Researcher: The target is a DUF3253 domain-containing protein from Novosphingobium, and its sequence is: MKVDQRGARSEIVVDAELVNWMLVRDIDPFDHAKVRVRLAGQILKDRLGRFADRSWIITSPVRSRRHLIAAGAVVRTHGSTYRLLRRSDREDLELD

The starting nanobody is: QVQLQESGGGLVQAGGSLRLSCKASGITSSIKLATWYRQAPGKERELVALIFSDGVAATVDSVKGRFTISRDNVQNTVYLEMNNLKPEDTAVYYCNARFQGLPESYWGQGTQVTVSS

Predicted complex (target, then binder):
């Protein structure tokens, strides 16, 4: 049982939403222990005015741990904060 | 055997444009996924853009609105159109591609892009 001790939550500023998103792992070929996780997906409601809705983007690396990356989550990258909507039917990418 | 060859690099002044090409040879299957990376001296290789077999293309934030990845399935060639180039775009640019029906990815040798201020 999860309880909000004060009945109020800190507001997290969401810069945009991502739909049809997938994980993109950027693995260093010379050091497989170096993995940077990004998101690719269609951006919606971009508060920063950078992209039209449904534009495909690749984010900067995720700042938070990957085990919290799921539909409905709010994910911080080095550049922006995204609310994740429906995950892509595409497989996650393992890039070289 | 499968080979990727980049071309189109060179020296350009800031604000200029270049079009990089990555041509695949030694293969009859189509490109499943193609990716451009770049690596500046003393820095880690970084992702720039990718394109899927169906033409869906995405770029990283640092090049948004300036770089466009595209493909020509008939010629098995991937392009990177680079506009409004900046000195920080100076790097060796590499293409990587995966092909339908093959498990491996393949790398080109790279092409140098130098942007003078």
């Amino acid at each position: 049982m999860k309880v909000d001790q004060r009945g109020a939550r800190s507001e997290i500023v969401v810069d945009a939403e991502l739909v049809n998103w997938m994980l993109v792992r950027d693995i260093d070929p010379f050091d497989h222990a170096k993995v940077r996780v990004r998101l690719a997906g269609q951006i919606l409601k971009d508060r920063l005015g950078r992209f039209a809705d449904r534009s495909w983007i690749i984010t900067s690396p995720v700042r938070s741990r990957r085990h919290l990356i799921a539909a409905g989550a709010v994910v911080r990258t080095h550049g922006s904060t995204y609310r994740l909507l429906r995950r892509s039917d595409r497989e996650d990418l393992e890039l070289d | 055997q499968v080979q990727l060859q980049e071309s189109g690099g060179g020296l350009v002044q800031a604000g200029g444009s270049l079009r990089l090409s990555c041509k695949a040879s030694g293969i009859t299957s189509s490109i499943k996924l193609a990716t451009w990376y770049r690596q500046a001296p003393g820095k880690e290789r970084e992702l720039v853009a990718l394109i899927f077999s169906d033409g869906v293309a995405a770029t990283v934030d640092s090049v948004k609105g300036r770089f466009t990845i595209s493909r020509d399935n008939v010629q098995n060639t991937v392009y990177l159109e680079m506009n409004n180039l900046k000195p920080e775009d100076t790097a060796v640019y590499y293409c990587n591609a995966r092909f339908q029906g093959l498990p491996e990815s393949y790398w080109g040798q790279g092409t140098q892009v130098t942007v003078s201020s």

Modeller: All structures and binding outcomes here are computed, not measured.

Researcher: Numbering sequentially along each chain, what does A57V in the binder's CDR2 do?

Modeller: It is predicted to weaken binding. Ala57 only grazes the target's Trp56, and valine adds bulk without improving that contact. Elsewhere, the binder's Arg45 gains a hydrogen bond to the target's backbone at Ile27, while its Arg98 loses one at Glu94. That trade does not clearly explain the result. Ala57 stays.

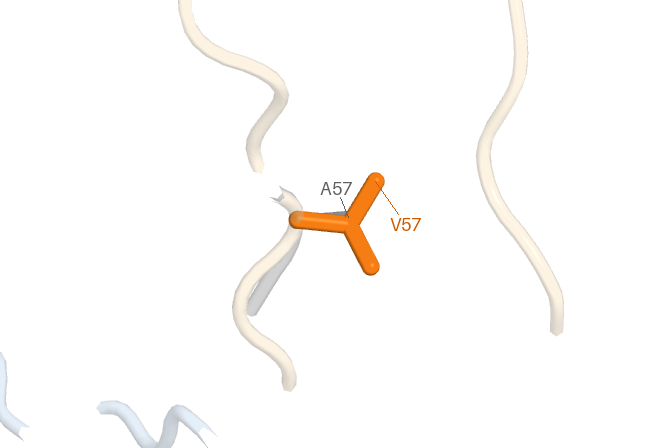
A57V has no target residue near enough to draw; close-ups show the old side chain in gray, the new one in orange and target residues in blue. Only one of the repeated predictions is pictured each time, with dashes for its possible hydrogen bonds; some don't hold up in repeat predictions, and the text doesn't count them.

Researcher: What about T59H, also in CDR2?

Modeller: This variant is expected to be a stronger binder, and it becomes the parent. Threonine and histidine both make a backbone-to-backbone hydrogen bond with Ile58, on a target strand, and such a bond needs no particular side chain. The binder's Lys64 also stops packing against the target's Arg50. These contacts leave histidine's advantage unexplained.

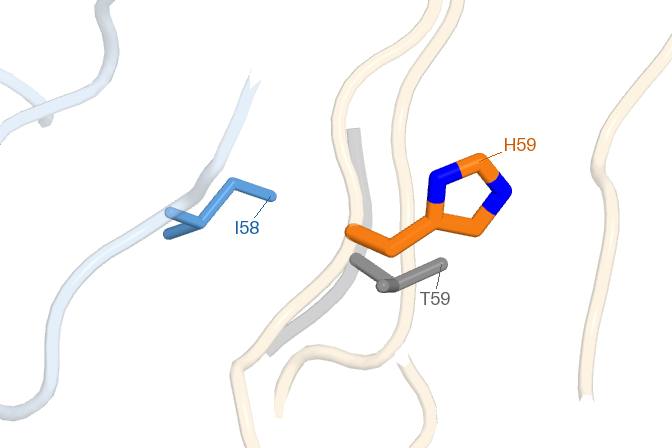
T59H is shown with the target's Ile58.

Researcher: With His59 in place, how does L50V in CDR2 fare?

Modeller: The prediction is that it weakens binding. Leu50 lies against the target's Ile58 and Leu93, but the shorter valine reaches only Ile58. The binder's Phe52 also loses the target's Arg90, and the hydrogen bond from Arg98 to the target's Glu94 goes, though the binder's Trp107 gains contact with the target's Pro29. Leucine's length seems necessary to span this hydrophobic patch, and it is retained.

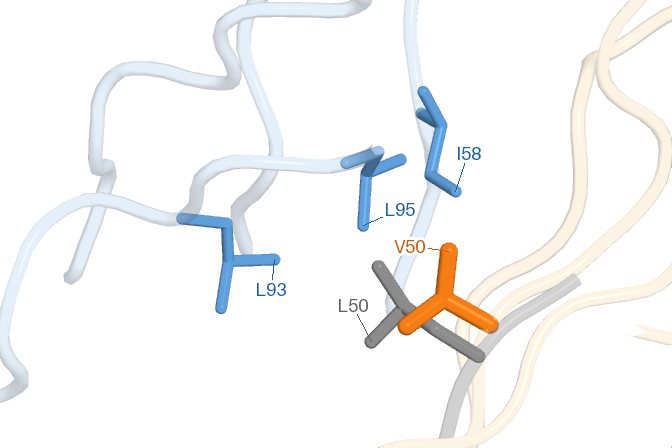
L50V appears beside the target's Ile58, Leu93 and Leu95.

Researcher: And V56H, in the same loop?

Modeller: That is expected to be a much weaker binder than the parent. Val56 rests against the target's Trp56 and Arg90, whereas histidine keeps only Trp56. A larger, polar ring may suit this spot less well than a compact hydrophobic group, although the lost contact alone hardly accounts for so large a drop. Valine remains.

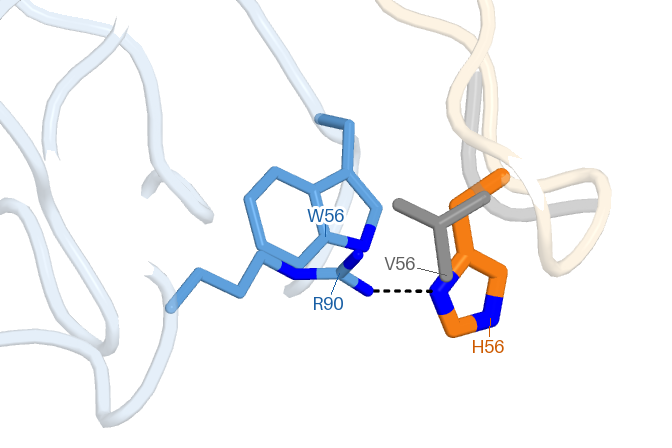
V56H is drawn with the target's Trp56 and Arg90.

Researcher: What happens with K32R in CDR1?

Modeller: Predicted binding is essentially unchanged. Lys32 just brushes Glu91 in a target loop, and arginine has no steady contact with the target. Either could in principle pair with glutamate, but neither forms a salt bridge here. The parent keeps lysine.

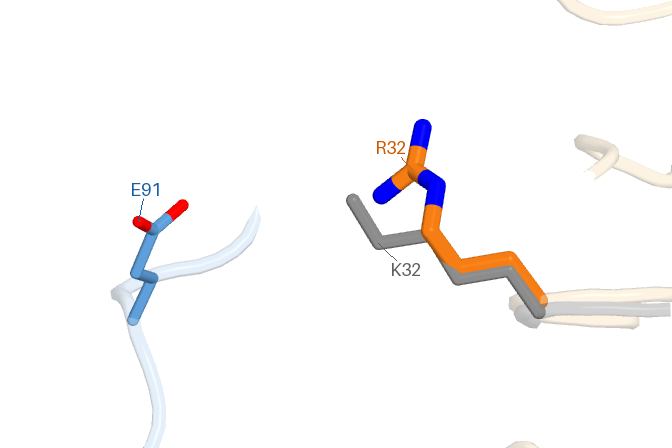
K32R is shown with the target's Glu91.

Researcher: How about E104D in CDR3?

Modeller: It is expected to bind about as well as the parent. Neither glutamate nor the shorter aspartate makes lasting contact with the target, and the charge is the same, so there is little for the interface to register. The mutation is not carried forward.

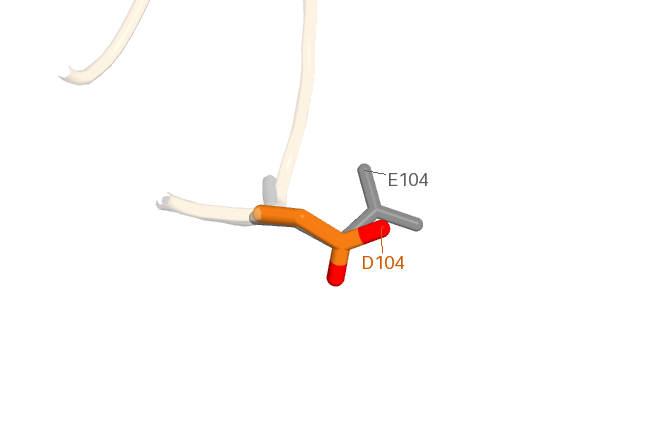
E104D is shown with no target residue close enough to draw.

Researcher: And the reverse exchange in CDR2, D54E?

Modeller: Here binding is predicted to weaken. Both acids form a salt bridge with the target's Arg90, but with glutamate the binder's Val56 no longer packs against that arginine, while its Lys64 regains the target's Arg50. The longer, more flexible side chain may hold Arg90 in a less favorable position. Keeping a salt bridge does not guarantee keeping its geometry, and Asp54 stays.

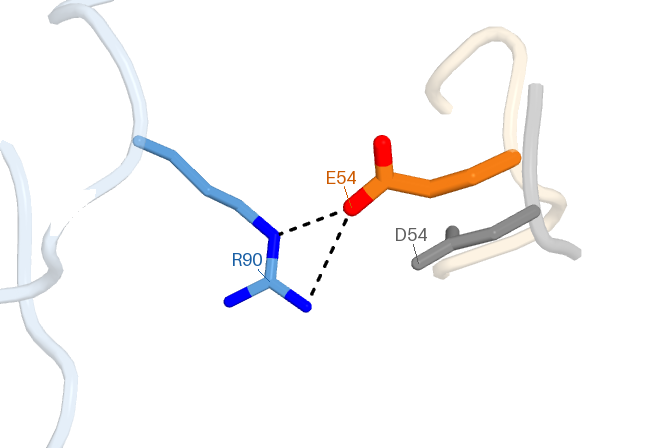
D54E is drawn alongside the target's Arg90.

Researcher: What does T35W do in CDR1?

Modeller: It is predicted to strengthen binding. Thr35 scarcely reaches Leu95 on a target strand, while tryptophan packs against it. The binder's Tyr37 also gains a hydrogen bond to the target's Asp26. The broad indole ring probably fills space that threonine leaves open, covering more of the hydrophobic leucine. Trp35 joins His59 in the parent.

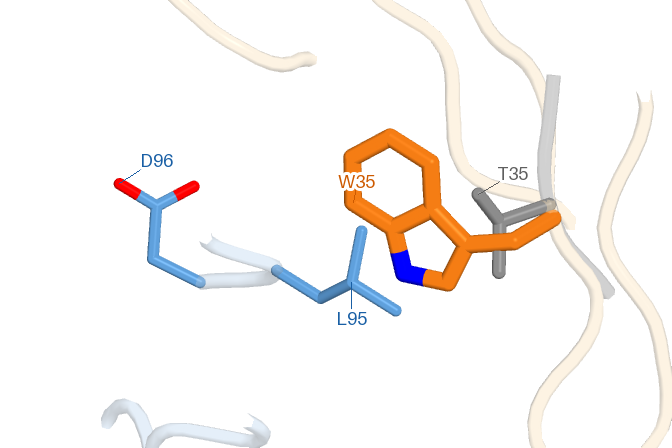
T35W is shown with the target's Leu95 and Asp96.

Researcher: Back in CDR2, how does A57I compare with that parent?

Modeller: A much weaker binder is expected. Isoleucine, like alanine, only skims the target's Trp56, so the contacts offer no explanation. Valine and isoleucine both branch at the beta carbon and both fare worse than alanine, which suggests that this position tolerates such bulk poorly, perhaps because of the binder's own loop shape. Alanine is kept.

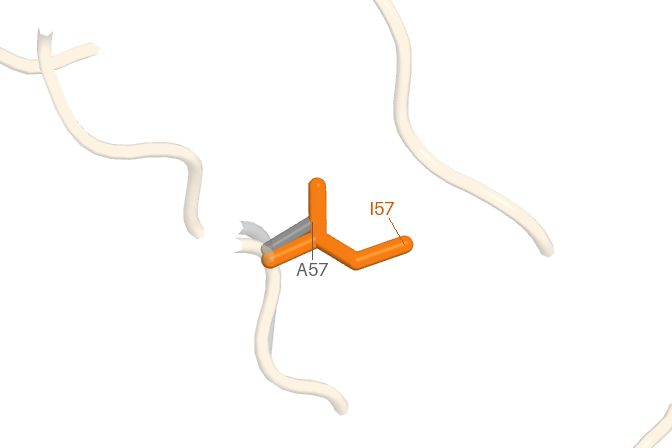
A57I is shown with no target residue within drawing range.

Researcher: What about L33I in CDR1?

Modeller: This mutation is predicted to weaken binding greatly. Either residue packs against the target's Leu93, but the surroundings change: the binder's Trp35 and Leu47 both lose the target's Leu95, and its Leu50 loses Leu93. New contacts, from Leu50 to the target's Val24 and from Trp107 to its Pro29, apparently fail to compensate. Moving the branch closer to the backbone seems to disturb the whole hydrophobic cluster, so Leu33 stays.

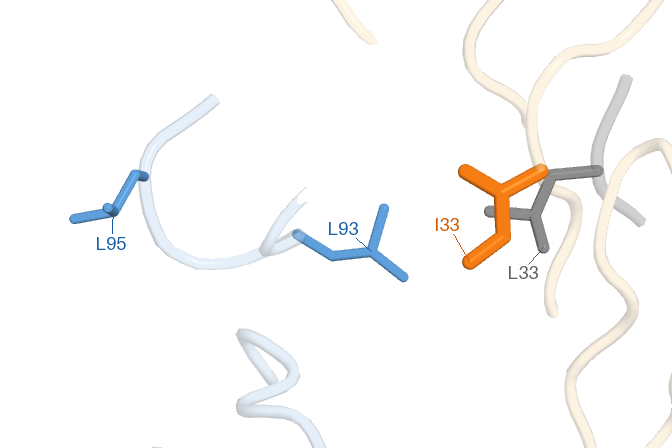
L33I appears with the target's Leu93 and Leu95.

Researcher: How does R98N in CDR3 turn out?

Modeller: No real change in binding is predicted. Arg98 makes a hydrogen bond to the target's Glu94 backbone and a salt bridge with Asp96, the last residue of the target sequence. Asparagine makes neither, and the binder's Ser105 loses its hydrogen bond to Asp96 too. These polar contacts may add little because water competes for them at a chain end. The parent retains arginine.

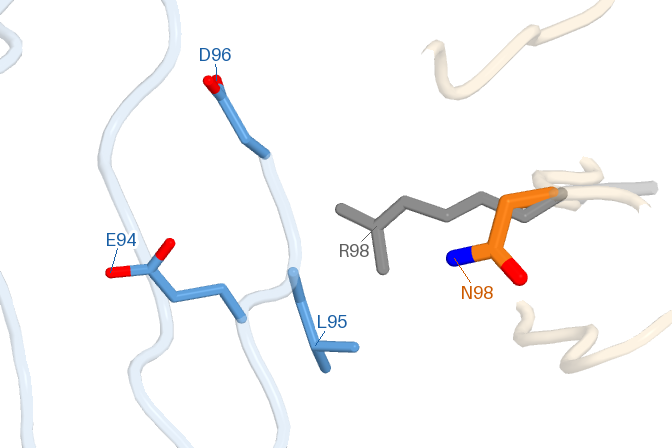
R98N is drawn with the target's Glu94, Leu95 and Asp96.

Researcher: What if F52G removes a side chain from CDR2?

Modeller: Binding is expected to stay about the same. Phe52 packs against the target's Met22, Arg90 and Leu93; glycine loses these contacts, and the binder's Val56 loses Arg90. Meanwhile, the binder's Leu33 reaches the target's Leu95, and its Arg45 gains a salt bridge with the target's Asp26 while also nearing the like-charged Arg36. The ring may hinder the neighboring fit about as much as it helps locally. Glycine is not adopted.

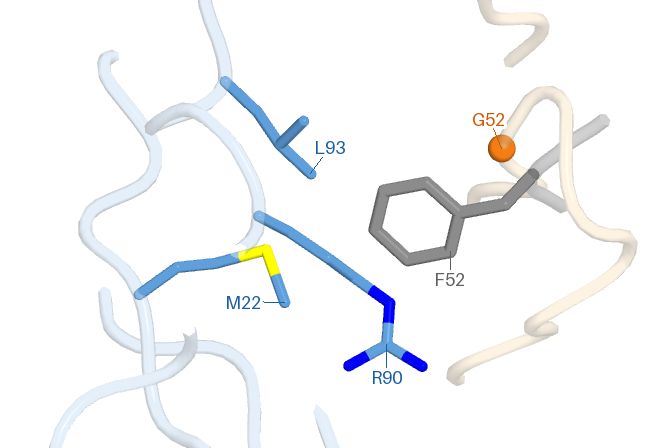
F52G is shown with the target's Met22, Arg90 and Leu93.

Researcher: And F52I at the same position?

Modeller: This one is expected to be a stronger binder. Isoleucine keeps the target's Met22 and Leu93, although it and the binder's Val56 are both out of contact with Arg90. As with glycine, the binder's Leu33 gains the target's Leu95 and its Arg45 pairs with Asp26, and now Leu50 also reaches the target's Val24. An aliphatic side chain plausibly lets the neighbors settle while preserving the hydrophobic contact that glycine gives up. Ile52 enters the parent.

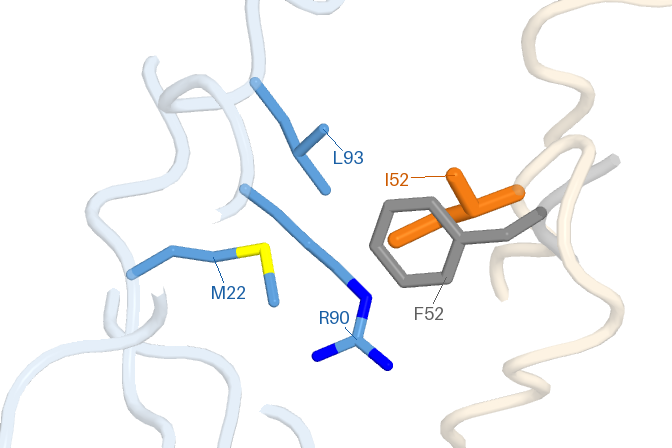
F52I is drawn against the target's Met22, Arg90 and Leu93.

Researcher: On that parent, what does R98Y in CDR3 do?

Modeller: It leaves predicted binding roughly level. Arg98 now bonds only to the target's Glu94 backbone, while tyrosine hydrogen-bonds to the backbone of both Glu94 and Asp96. The binder's Ser105 shifts its bond to the Asp96 backbone, and its Tyr37 stops packing against the target's Asp26. Together with the asparagine variant, this suggests little depends on the side chain here. Arg98 remains.

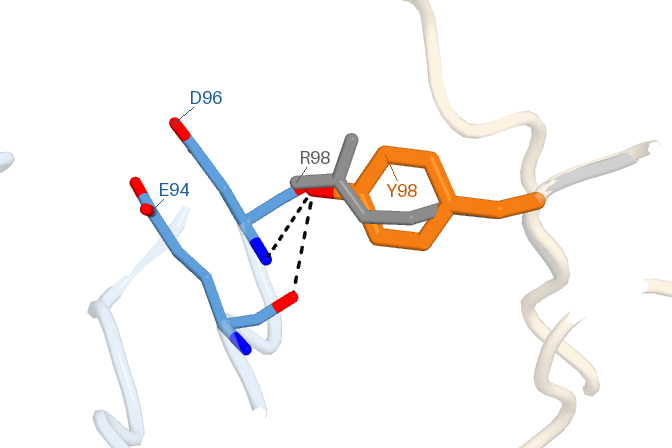
R98Y appears with the target's Glu94 and Asp96.

Researcher: How does I52L in CDR2 compare?

Modeller: The two are expected to bind similarly. Leucine covers the target's Met22 and Leu93 just as isoleucine does. Unlike the binder's position 33, this one seems to need a medium-sized aliphatic group with little regard for where it branches. The parent keeps isoleucine.

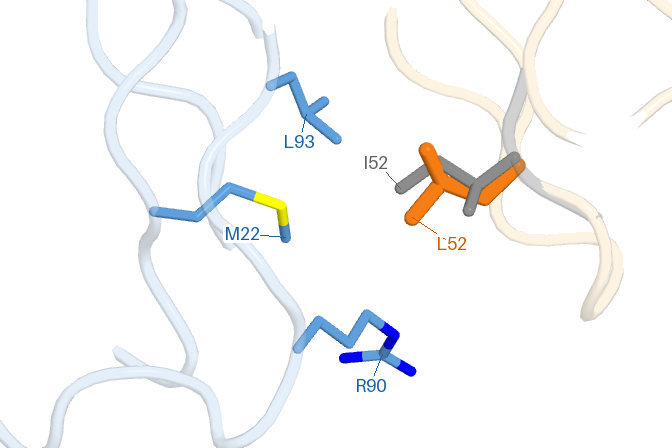
I52L is shown beside the target's Met22, Arg90 and Leu93.

Researcher: What is the effect of L33K in CDR1?

Modeller: Weaker binding is predicted. Lysine trades leucine's packing against the target's Leu93 and Leu95 for a hydrogen bond to its Glu94 backbone. Packing is also lost between the binder's Tyr37, Leu50 and Ile52 and the target's Asp26, Val24 and Met22, respectively. As with isoleucine, the cluster appears to miss leucine's shape, and a charged group is a poor partner for the target's leucines. Leu33 is retained.

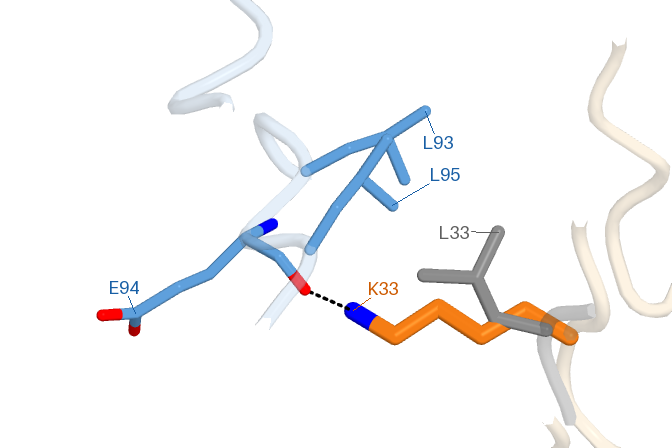
L33K is drawn with the target's Leu93, Glu94 and Leu95.

Researcher: And S105T in CDR3?

Modeller: It makes no appreciable difference to expected binding. Serine hydrogen-bonds to the target's Asp96, whereas threonine, with its extra methyl group, packs against it. That fits the idea that the exact contact with this terminal residue matters little. Ser105 stays.

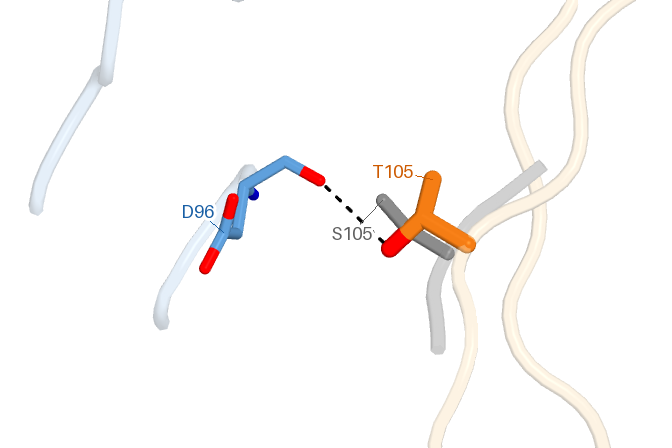
S105T is shown with the target's Asp96.

Researcher: What about A58L in CDR2?

Modeller: The variant is expected to be a weaker binder. The binder's Ala58 sits against the target's Trp56, Ile57 and Ile58, and leucine keeps these while adding Ala40. However, the binder's Leu47 and Leu50 both lose the target's Ile58, and Leu50 also loses Val24. Leu50 gains the target's Leu95 and Trp35 gains its Asp96, apparently too little in return. The larger side chain probably wedges its neighbors away from Ile58, so alanine remains.

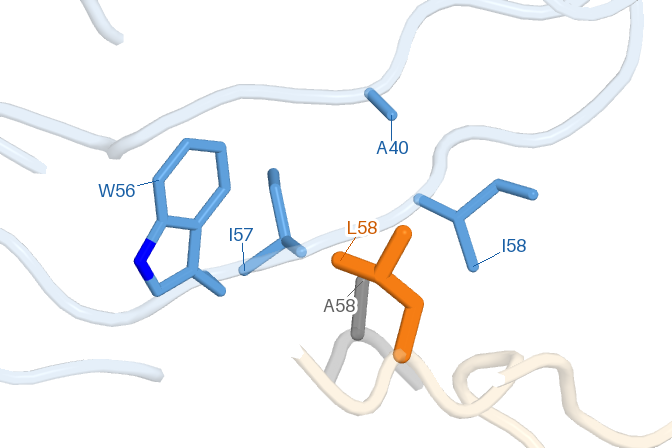
A58L appears with the target's Ala40, Trp56, Ile57 and Ile58.

Researcher: How does K32V in CDR1 fare?

Modeller: Binding is predicted to be about the same. Lysine's faint contact with the target's Glu91 disappears, and the binder's Ser105 moves its hydrogen bond to the target's Asp96 backbone. Since arginine and uncharged valine both match lysine, the charge here seems unimportant. Lys32 is kept.

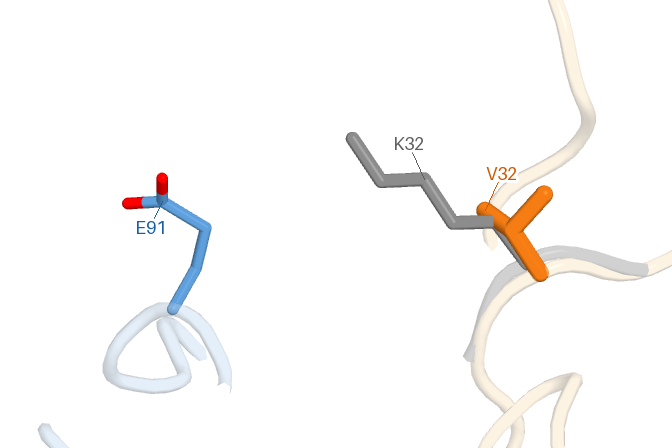
K32V is drawn with the target's Glu91.

Researcher: Which design is best overall?

Modeller: The one carrying T35W, F52I and T59H, which is expected to be a much stronger binder than the starting nanobody and has a confidently predicted interface. Its sequence is: QVQLQESGGGLVQAGGSLRLSCKASGITSSIKLAWWYRQAPGKERELVALIISDGVAAHVDSVKGRFTISRDNVQNTVYLEMNNLKPEDTAVYYCNARFQGLPESYWGQGTQVTVSS

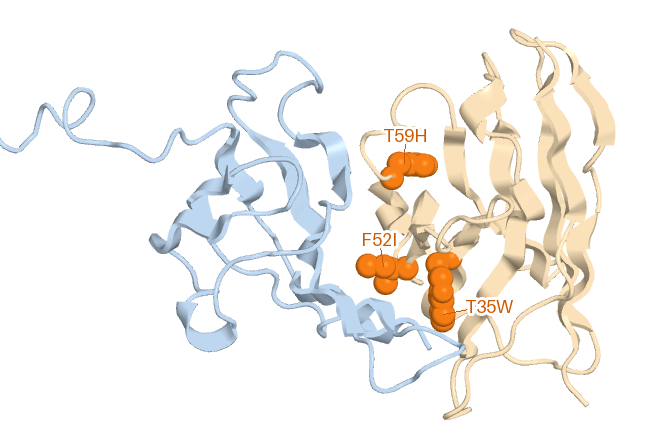
The final complex shows the target in pale blue and the binder in pale orange, with side chains that differ from the start as orange spheres.

Researcher: So what does this target want from a binder?

Modeller: The predictions favor well-fitted hydrophobic packing over the target's strand residues Met22, Val24, Ile58, Leu93 and Leu95. On the binder, that means leucine at 33 and 50, tryptophan at 35, and isoleucine or leucine at 52, supported by the framework's Leu47 and Val60. Along the target's Trp56 to Ile58, they favor compact binder residues, Val56, Ala57 and Ala58, with His59 making the backbone hydrogen bond.

Among polar contacts, the binder's Asp54 is preferred to glutamate opposite the target's Arg90. The framework's Tyr37 and Arg45 meet the target's Asp26, and Glu44 pairs with its Arg36, though no variant tests those residues directly. Binder positions 32, 98, 104 and 105 appear tolerant of the changes tried.

The predictions argue against shortening the binder's Leu50, putting isoleucine or lysine at 33, histidine at 56, beta-branched residues at 57, or leucine at 58. An added contact seems to help only when the neighboring hydrophobic side chains can keep their fit.